# Side-chain swaps in a minibinder against an Aerococcus EIIA protein

The target was EIIA 2 of the phosphoenolpyruvate-dependent sugar phosphotransferase system from Aerococcus.

Target sequence: MENQIDAIVPQAMILLDEEVENRDAAIHHLVSQAKEANLVNDVKQMEEAVLAREAEVSTAVGYQVAIPHGKSEAVNRPFIGFLRLKDTMLWNDSDEVKLIFLIGVPESNVDNIHLRFIAQLSKNLLNENFRAFISKESSQDKLYEFFKEIDFSVNRD

Starting binder sequence: MTLKEFEKLLAEYGLDEIFDGRFEAYEKKISNLEKAITLYRLFLLLVDTGVDYAQEKIKGVFSKEERKKILESSLDEAFDEFDDILEYAKKN

The two are predicted to dock like this:
């Protein structure tokens, strides 16, 4: 059974302790992996959407976390990718980042789903134990199961 | 959309007081500076996301009153999510 294909944070999108040169390379790495996982069908188009949103308001939110996101026709279904860097990296002129959550949402999506994704990630990021776990856990499988416990559903009632 | 363009959009529809007052009311209750900065950044991301969603919905809508209602509804969704985050932050 390939339940991780339907998960909001698919196992294939959990990338641990990697090195990248800069912000754009980190985004490219995550989008390329999303392409390999069939979550994205056009790397350049998705990257352009993410970078355009990043230019509106930087997604570095503190605690060395960034939440780059894009809504694009290149996205086949909603997903979150997680990239943990080996070392911190400059995200913009003043913020260093080590933990990156890429959010992809299809253009056809009629609900405000990435608002829900950002909100639920943000709520968990305020929890010190959540931050410690995602910073240190070495098991991709344990992280996959951990992320599955987050309620990303739009219609809460 | 840039922050400056976002501020102009809010002012055009008379929604700028909601933005300024909502965060300000919560800011004074947060004692940890790093948490306060993070909450402010999250507020900006949530509101910007709600505006982007509203802009897609108002394409082809000519009535300024209808466009305002759509924008207000999308912002209310973002504010509801942020209020939930703030309540969690007060407990932790």
């Amino acid at each position: 059974m390939e339940n991780q294909i339907d998960a909001i944070v698919p196992q294939a999108m959990i990338l641990l302790d990697e090195e990248v040169e800069n912000r754009d390379a980190a985004i490219h790495h995550l989008v390329s992996q999303a392409k390999e996982a069939n979550l994205v069908n056009d790397v350049k188009q998705m990257e352009e959407a993410v970078l355009a949103r990043e230019a509106e308001v930087s997604t570095a939110v503190g605690y060395q976390v960034a939440i780059p996101h894009g809504k694009s026709e290149a996205v086949n279904r909603p997903f979150i990718g997680f990239l943990r860097l080996k070392d911190t990296m400059l995200w913009n002129d003043s913020d260093e980042v080590k933990l990156i959550f890429l959010i992809g949402v299809p253009e056809s999506n009629v609900d405000n789903i990435h608002l829900r994704f950002i909100a639920q990630l943000s709520k968990n990021l305020l929890n010190e134990n959540f931050r410690a776990f995602i910073s240190k856990e070495s098991s991709q499988d344990k992280l996959y199961e951990f992320f599955k416990e987050i309620d990303f559903s739009v219609n809460r009632d | 959309m840039t922050l400056k363009e976002f501020e102009k959009l809010l002012a055009e529809y008379g929604l700028d007081e909601i933005f300024d007052g909502r965060f300000e009311a919560y800011e004074k209750k947060i004692s940890n500076l790093e948490k306060a900065i993070t909450l402010y950044r999250l507020f900006l991301l949530l509101v910007d996301t709600g505006v982007d969603y509203a802009q897609e919905k108002i394409k082809g809508v000519f009535s300024k009153e209808e466009r305002k209602k759509i924008l207000e509804s999308s912002l209310d969704e973002a504010f509801d999510e942020f209020d939930d985050i703030l309540e969690y932050a007060k407990k932790n």

All structures, and the effect of every swap on binding, were computed predictions rather than measurements.

## Mutant 1: T49S and I85N

With T49S and I85N, the binder was predicted to bind less strongly than the starting design. Binder T49, on helix 3, had hydrogen-bonded to target R53 and packed against H114, L115 and I118, while binder I85, on helix 4, had rested on target A119 and K123. The mutant could not be placed reliably on the target. Both swaps removed nonpolar surface, a plausible cost, but their effects could not be separated.

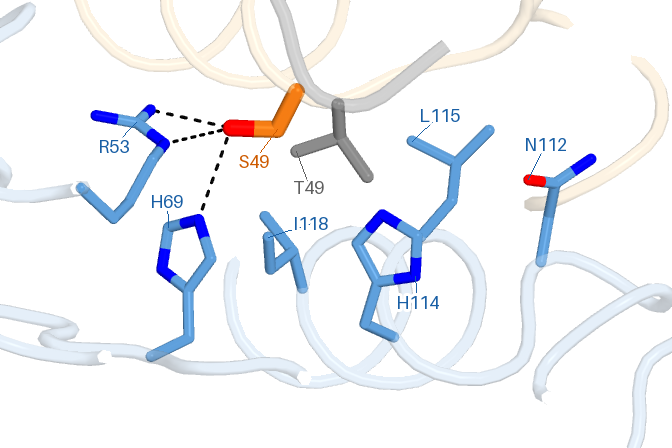
T49S, with the old side chain gray, the new one orange, and target residues including R53, H114, L115 and I118 blue. Dashes in these pictures mark polar contacts in a single prediction; the discussion ignores those that don't recur across predictions.

## Mutant 2: M1N, T49N and D84Q

Modelling M1N, T49N and D84Q together suggested poorer binding. Binder M1 had only grazed target E56, but binder D84 had formed salt bridges with target K123 and R156. No dependable bound arrangement emerged. Glutamine lacked the charge for those bridges, and asparagine at 49 lacked threonine's methyl group, so either change could have contributed.

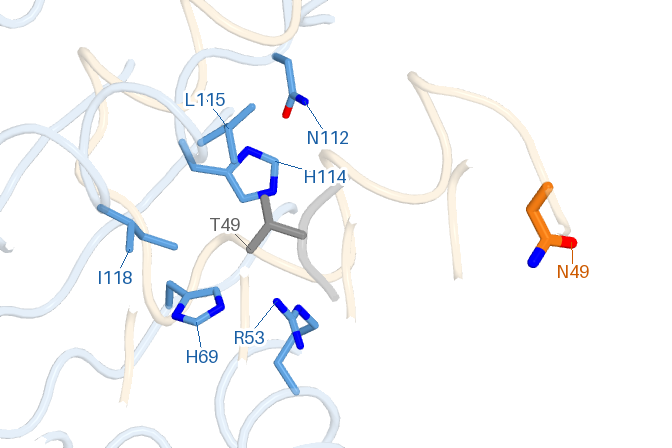
T49N, laid onto the earlier design's pose, near target R53, H114, L115 and I118.

## Mutant 3: M1Y and L45V

According to the prediction, M1Y with L45V made the binder worse at holding the target. Binder L45, on helix 3, had packed against target T59, whereas M1 sat at the chain's start with little contact. The mutant's position was uncertain. Valine's shorter reach was one possible cause, though this pair alone could not establish it.

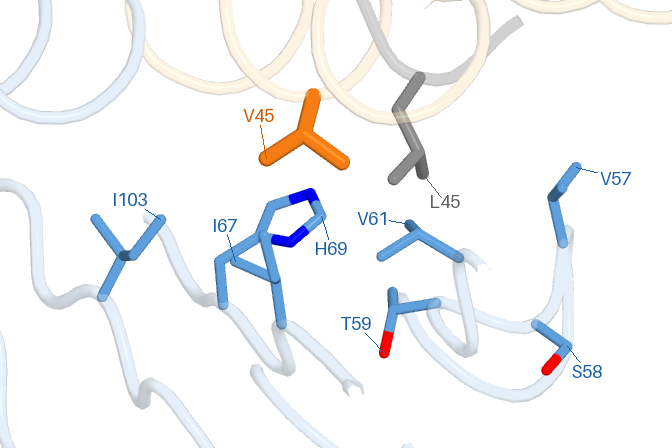
L45V among target residues including V57, S58, T59, V61 and H69.

## Mutant 4: L39Y

The L39Y mutant was classed as lowering predicted affinity. Binder L39, on helix 3, had made a leucine-to-leucine contact with L126 on a target helix. Tyrosine's larger ring and polar hydroxyl may have suited that nonpolar spot poorly, but the modelled complex was too uncertain to show a clash.

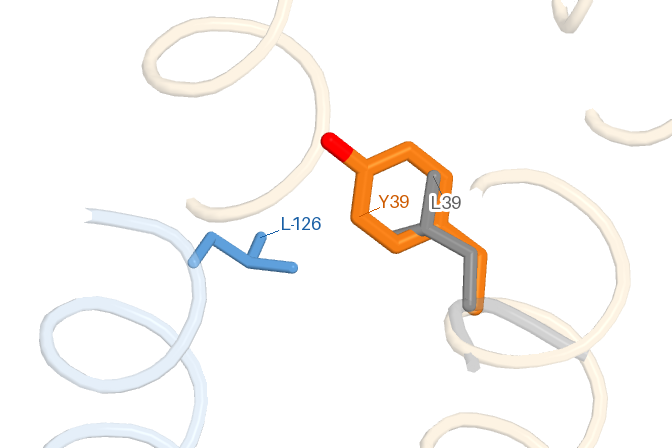
L39Y beside target L126.

## Mutant 5: L45V

Carrying L45V alone, the binder was expected to bind less strongly. It had no well-defined placement, so this swap could do harm without M1Y. Valine is shorter than leucine and branches next to the backbone, which helices tolerate less well. It may have fallen short of target T59 or unsettled binder helix 3.

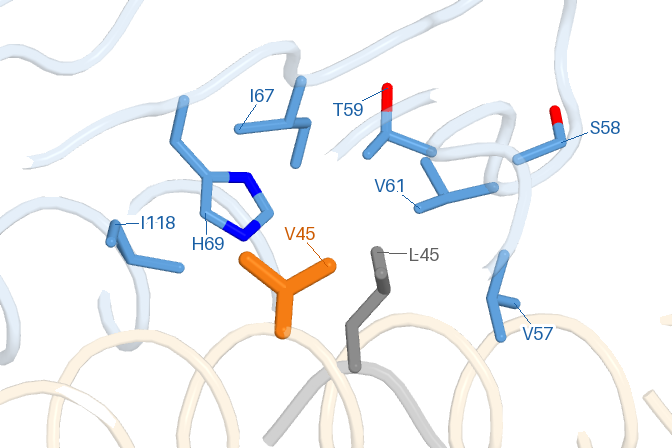
L45V with target V57, S58, T59, H69 and I118.

## Mutant 6: T2N

The calculation for T2N pointed to poorer binding. Binder T2 lay in a loop with no persistent target contact, yet the mutant did not settle convincingly on the target. The contacts did not explain this. The starting complex may have been easy to disturb, which argued for caution in interpreting the other losses.

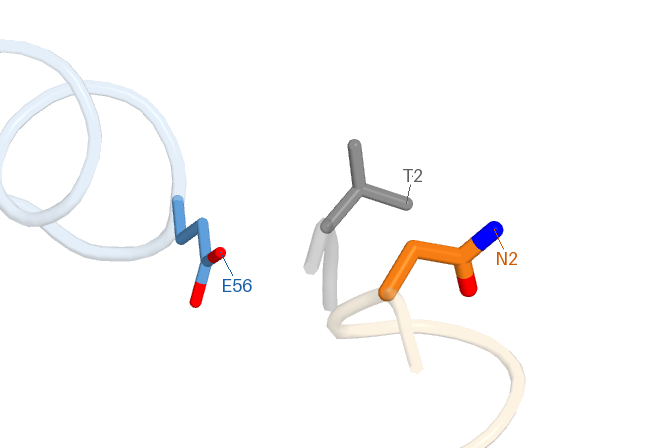
T2N, shown with target E56.

## Mutant 7: E56Y, E77R and E81P

Together, E56Y, E77R and E81P weakened the binder's predicted hold. Binder E56 had sat near the like-charged target E107, and binder E77 had brushed target N112 and L115. Binder E81 had done more, packing against target L115 and A119 and forming a salt bridge with R116. The new contacts could not be assigned. Proline within helix 4 was a natural suspect because it interrupts backbone hydrogen bonding, but it was not tested alone.

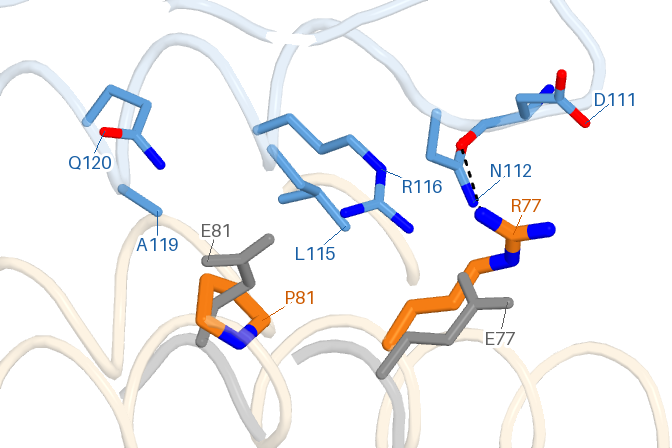
E81P and E77R near target N112, L115, R116 and A119.

## Mutant 8: E81F and I85Q

The E81F and I85Q pair was computed to be affinity-reducing. Both binder positions had faced the target helix bearing A119, and the mutant gave no trustworthy complex. Phenylalanine gave up the charge that had paired with target R116, while glutamine put a polar group where isoleucine had packed against target A119 and K123. Either might have mattered. The starting design remained the current lead.

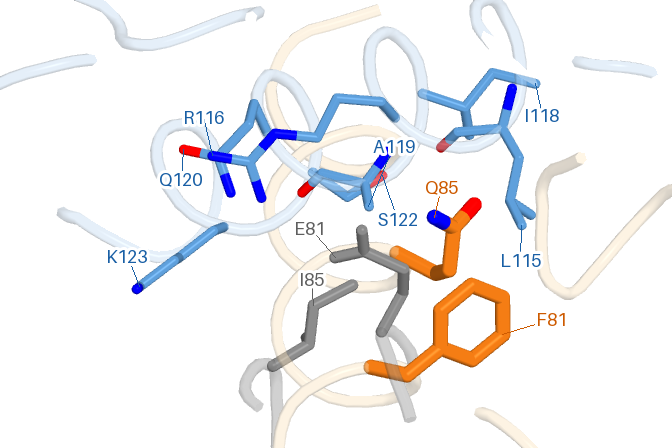
E81F and I85Q, laid onto the earlier design's pose, with target L115, R116, A119, S122 and K123.

## Mutant 9: L42M

With L42M, the binder was predicted to bind far more strongly. Binder L42, on helix 3, had packed between target V61 in a loop and S122 in a helix. Methionine kept both contacts and also reached target L126. Its longer, unbranched side chain probably fitted this space better, extending the nonpolar contact toward the spot that binder L39 already touched. This mutant became the current lead, and M42 was carried forward.

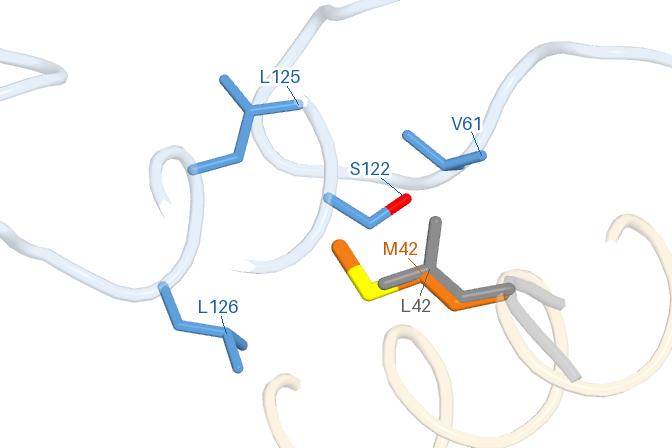
L42M among target V61, S122, L125 and L126.

## Mutant 10: L45N

Against the new lead, L45N was classed as roughly neutral for predicted affinity. In this background, binder L45 had packed against target V57, T59, H69 and I118. Asparagine exchanged that packing for a hydrogen bond to the backbone of target S58, and binder D48 gained packing against target R53. The gains seemed to offset the loss, and valine's side chain could not have offered such a bond. The swap was not kept.

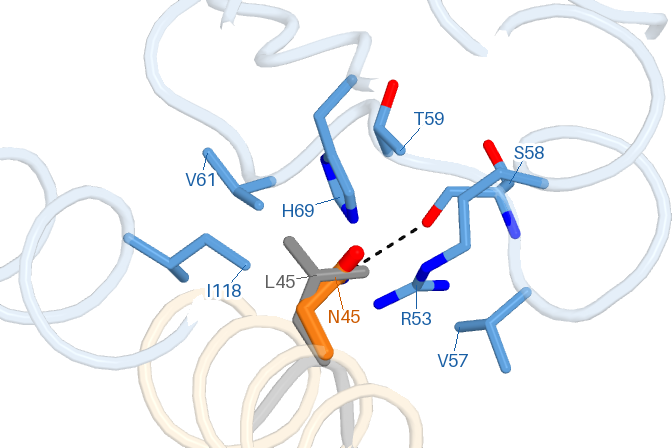
L45N near target R53, V57, S58, T59, H69 and I118.

## Mutant 11: E81L

According to the prediction, E81L left the binder worse at holding the target. Leucine still touched target L115 and A119 and packed against R116, but the salt bridge to R116 was gone. New contacts from binder Y53 to the backbone of target D111, and from binder E77 to target N112 and L115, did not compensate. Charge therefore appeared more useful at position 81 than extra nonpolar surface.

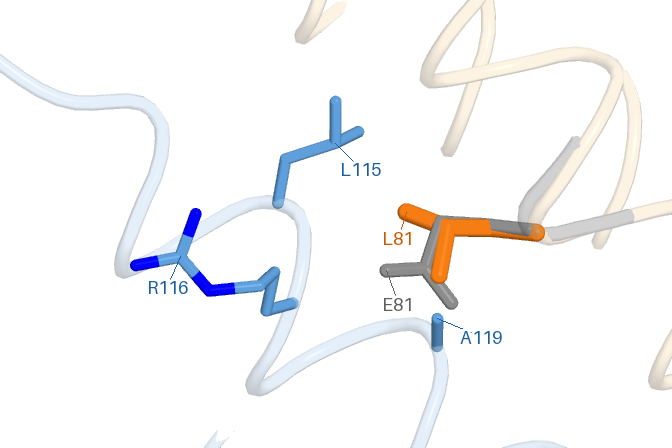
E81L facing target L115, R116 and A119.

## Mutant 12: T38I

Modelling classed T38I as affinity-reducing. Binder T38, on helix 3, had hydrogen-bonded to the backbone of target V61 and leaned on Y63. Isoleucine preserved the Y63 contact but had no hydroxyl for the bond. That loss probably loosened the grip on the target loop, even though binder D84 gained packing against target K123.

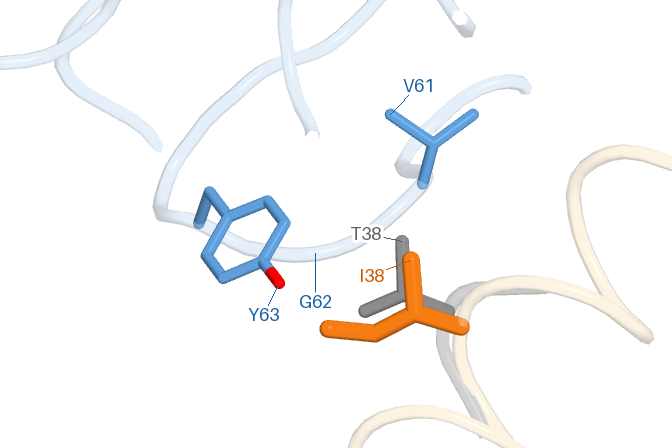
T38I beside target V61, G62 and Y63.

## Mutant 13: T49D

Given T49D, the binder was expected to bind far less strongly. Threonine had combined a hydrogen bond to target R53 with packing against H114, L115 and I118, and the mutant had no credible placement. Although aspartate could in principle pair with the arginine, pressing a charge against the nonpolar L115 and I118 probably cost more than it returned.

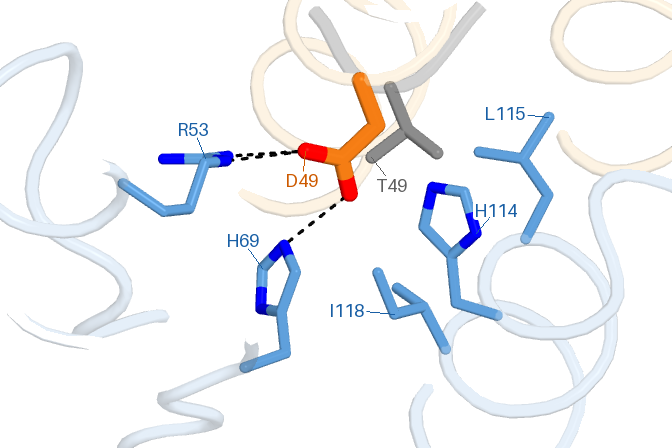
T49D with target R53, H69, H114, L115 and I118.

## Mutant 14: E77F

Modelling E77F suggested far poorer binding. Binder E77, on helix 4, had made only glancing contact with target N112 and L115, and with phenylalanine there the binding geometry was unresolved. Such light contacts did not account for so large a drop. The L42M design remained the current lead.

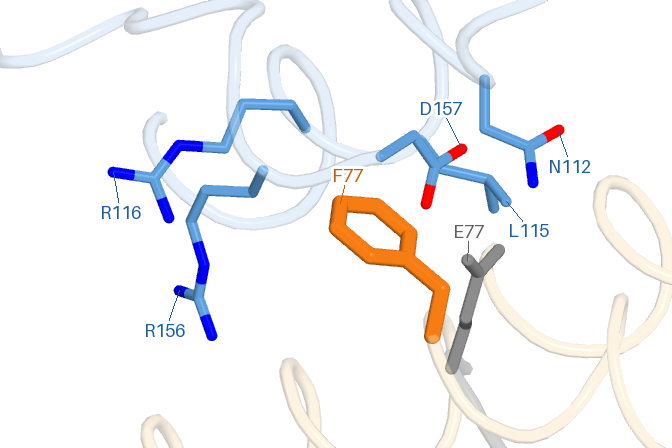
E77F near target residues including N112, L115 and R116.

## Mutant 15: E66K and Y88I

In the prediction, E66K with Y88I made the binder better at holding the target. At binder position 88, on helix 4, isoleucine kept tyrosine's packing against target K123 and L126 but lost its hydrogen bond to N127. Position 66 made no lasting target contact before or after. Nearby, binder E81 gained a salt bridge with target K123, binder I85 shifted from target A119 to S122, and binder T49 lost its contact with target I118.

The smaller side chain may have let helix 4 settle differently, although the charge reversal at 66 could also have contributed. Both swaps were carried forward with M42 in the current lead.

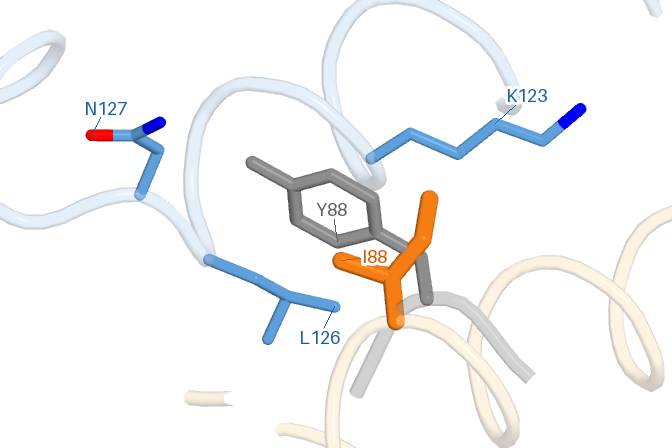
Y88I beside target K123, L126 and N127.

## Mutant 16: L39Y, R41Q and Y53E

The combination of L39Y, R41Q and Y53E was classed as sharply lowering predicted affinity. All three sites lay on binder helix 3. L39 had touched target L126, and R41 had packed against target V61 and formed a salt bridge with D95. Y53 had lain along target V110, D111 and N112, hydrogen-bonding to the V110 backbone.

The mutant could not be positioned with confidence. L39Y had already fared poorly alone, but removing the charge at 41 and placing an acid near target D111 may have added to the loss.

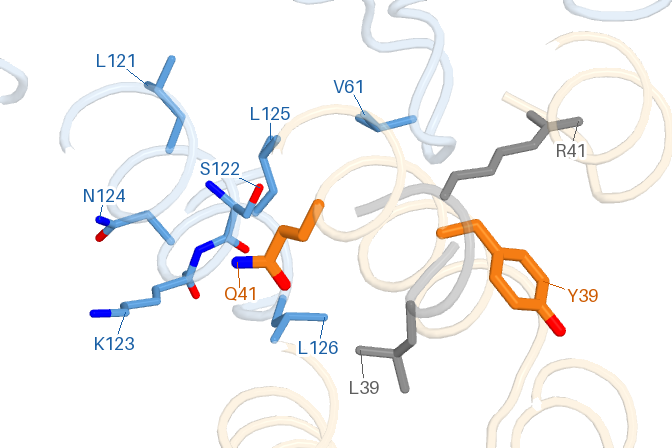
R41Q and L39Y, laid onto the earlier design's pose, with target residues including V61, S122 and L126.

## Mutant 17: I37D, L45N and E77F

With I37D, L45N and E77F, the binder was predicted to bind more strongly than the current lead. Binder L45 had packed against target T59, V61 and I118. Asparagine retained T59 and hydrogen-bonded to target R53 and the S58 backbone. Binder F77 lay against target L115 and R116, where glutamate had scarcely reached L115. Position 37, on helix 3, had no consistent target contact in either form.

Elsewhere, binder R41 gained a hydrogen bond to the backbone of target A60, and binder M42 and D48 gained packing against target V61 and R53, respectively. Binder D52 lost its salt bridge to target R53.

On the earlier lead, L45N alone had been about neutral and E77F alone far worse. Their effects here may have depended on each other, on D37, or on the inherited K66 and I88, so no single swap could take the credit. All three were kept.

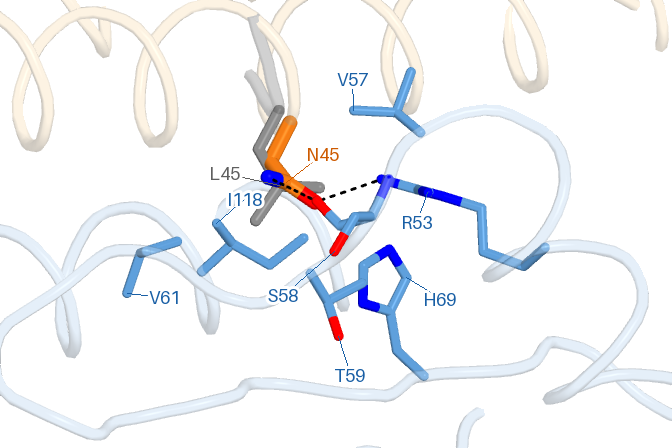
L45N among target R53, S58, T59, V61 and I118.

## The resulting design and what the predictions favored

Mutant 17 was the best design overall, with far better predicted binding than the start. It carried I37D, L42M, L45N, E66K, E77F and Y88I.

Final binder sequence: MTLKEFEKLLAEYGLDEIFDGRFEAYEKKISNLEKADTLYRMFLNLVDTGVDYAQEKIKGVFSKEKRKKILESSLDFAFDEFDDILEIAKKN

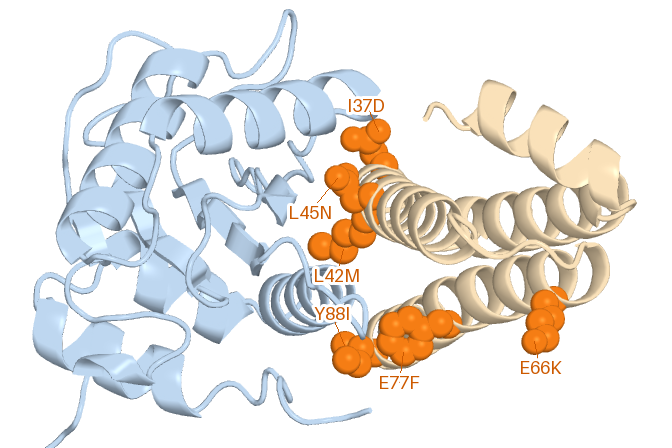
The whole final complex, with the target pale blue, the binder pale orange, and side chains that differ from the start as orange spheres.

Binder helix 3 carried much of the modelled interface, spanning the target loop from V57 to Y63 and the helical face from H114 to L126. The predictions favored flexible, nonpolar methionine at binder position 42, the only gain traced to a single swap, alongside leucine at 39. They favored threonine at 38 for its bond to the target backbone, and at 49 apparently for compact, uncharged packing. Position 45 accepted either leucine's packing or asparagine's hydrogen bonds. Binder R41 paired with target D95, L46 covered target L115, I118 and A119, and Y53 met target D111 and N112, though none of these three was tested alone.

On binder helix 4, the favored design placed acids at 81 and 84 near target K123, with nonpolar side chains at 77, 85 and 88. Of these choices, only glutamate at 81 was supported by a single-swap comparison.

The predictions argued against aspartate at 49, valine at 45, tyrosine at 39, isoleucine at 38 and leucine at 81, and, for unclear reasons, asparagine at 2. Phenylalanine at 77 was favored only in company with other swaps, so it would need checking in any new background.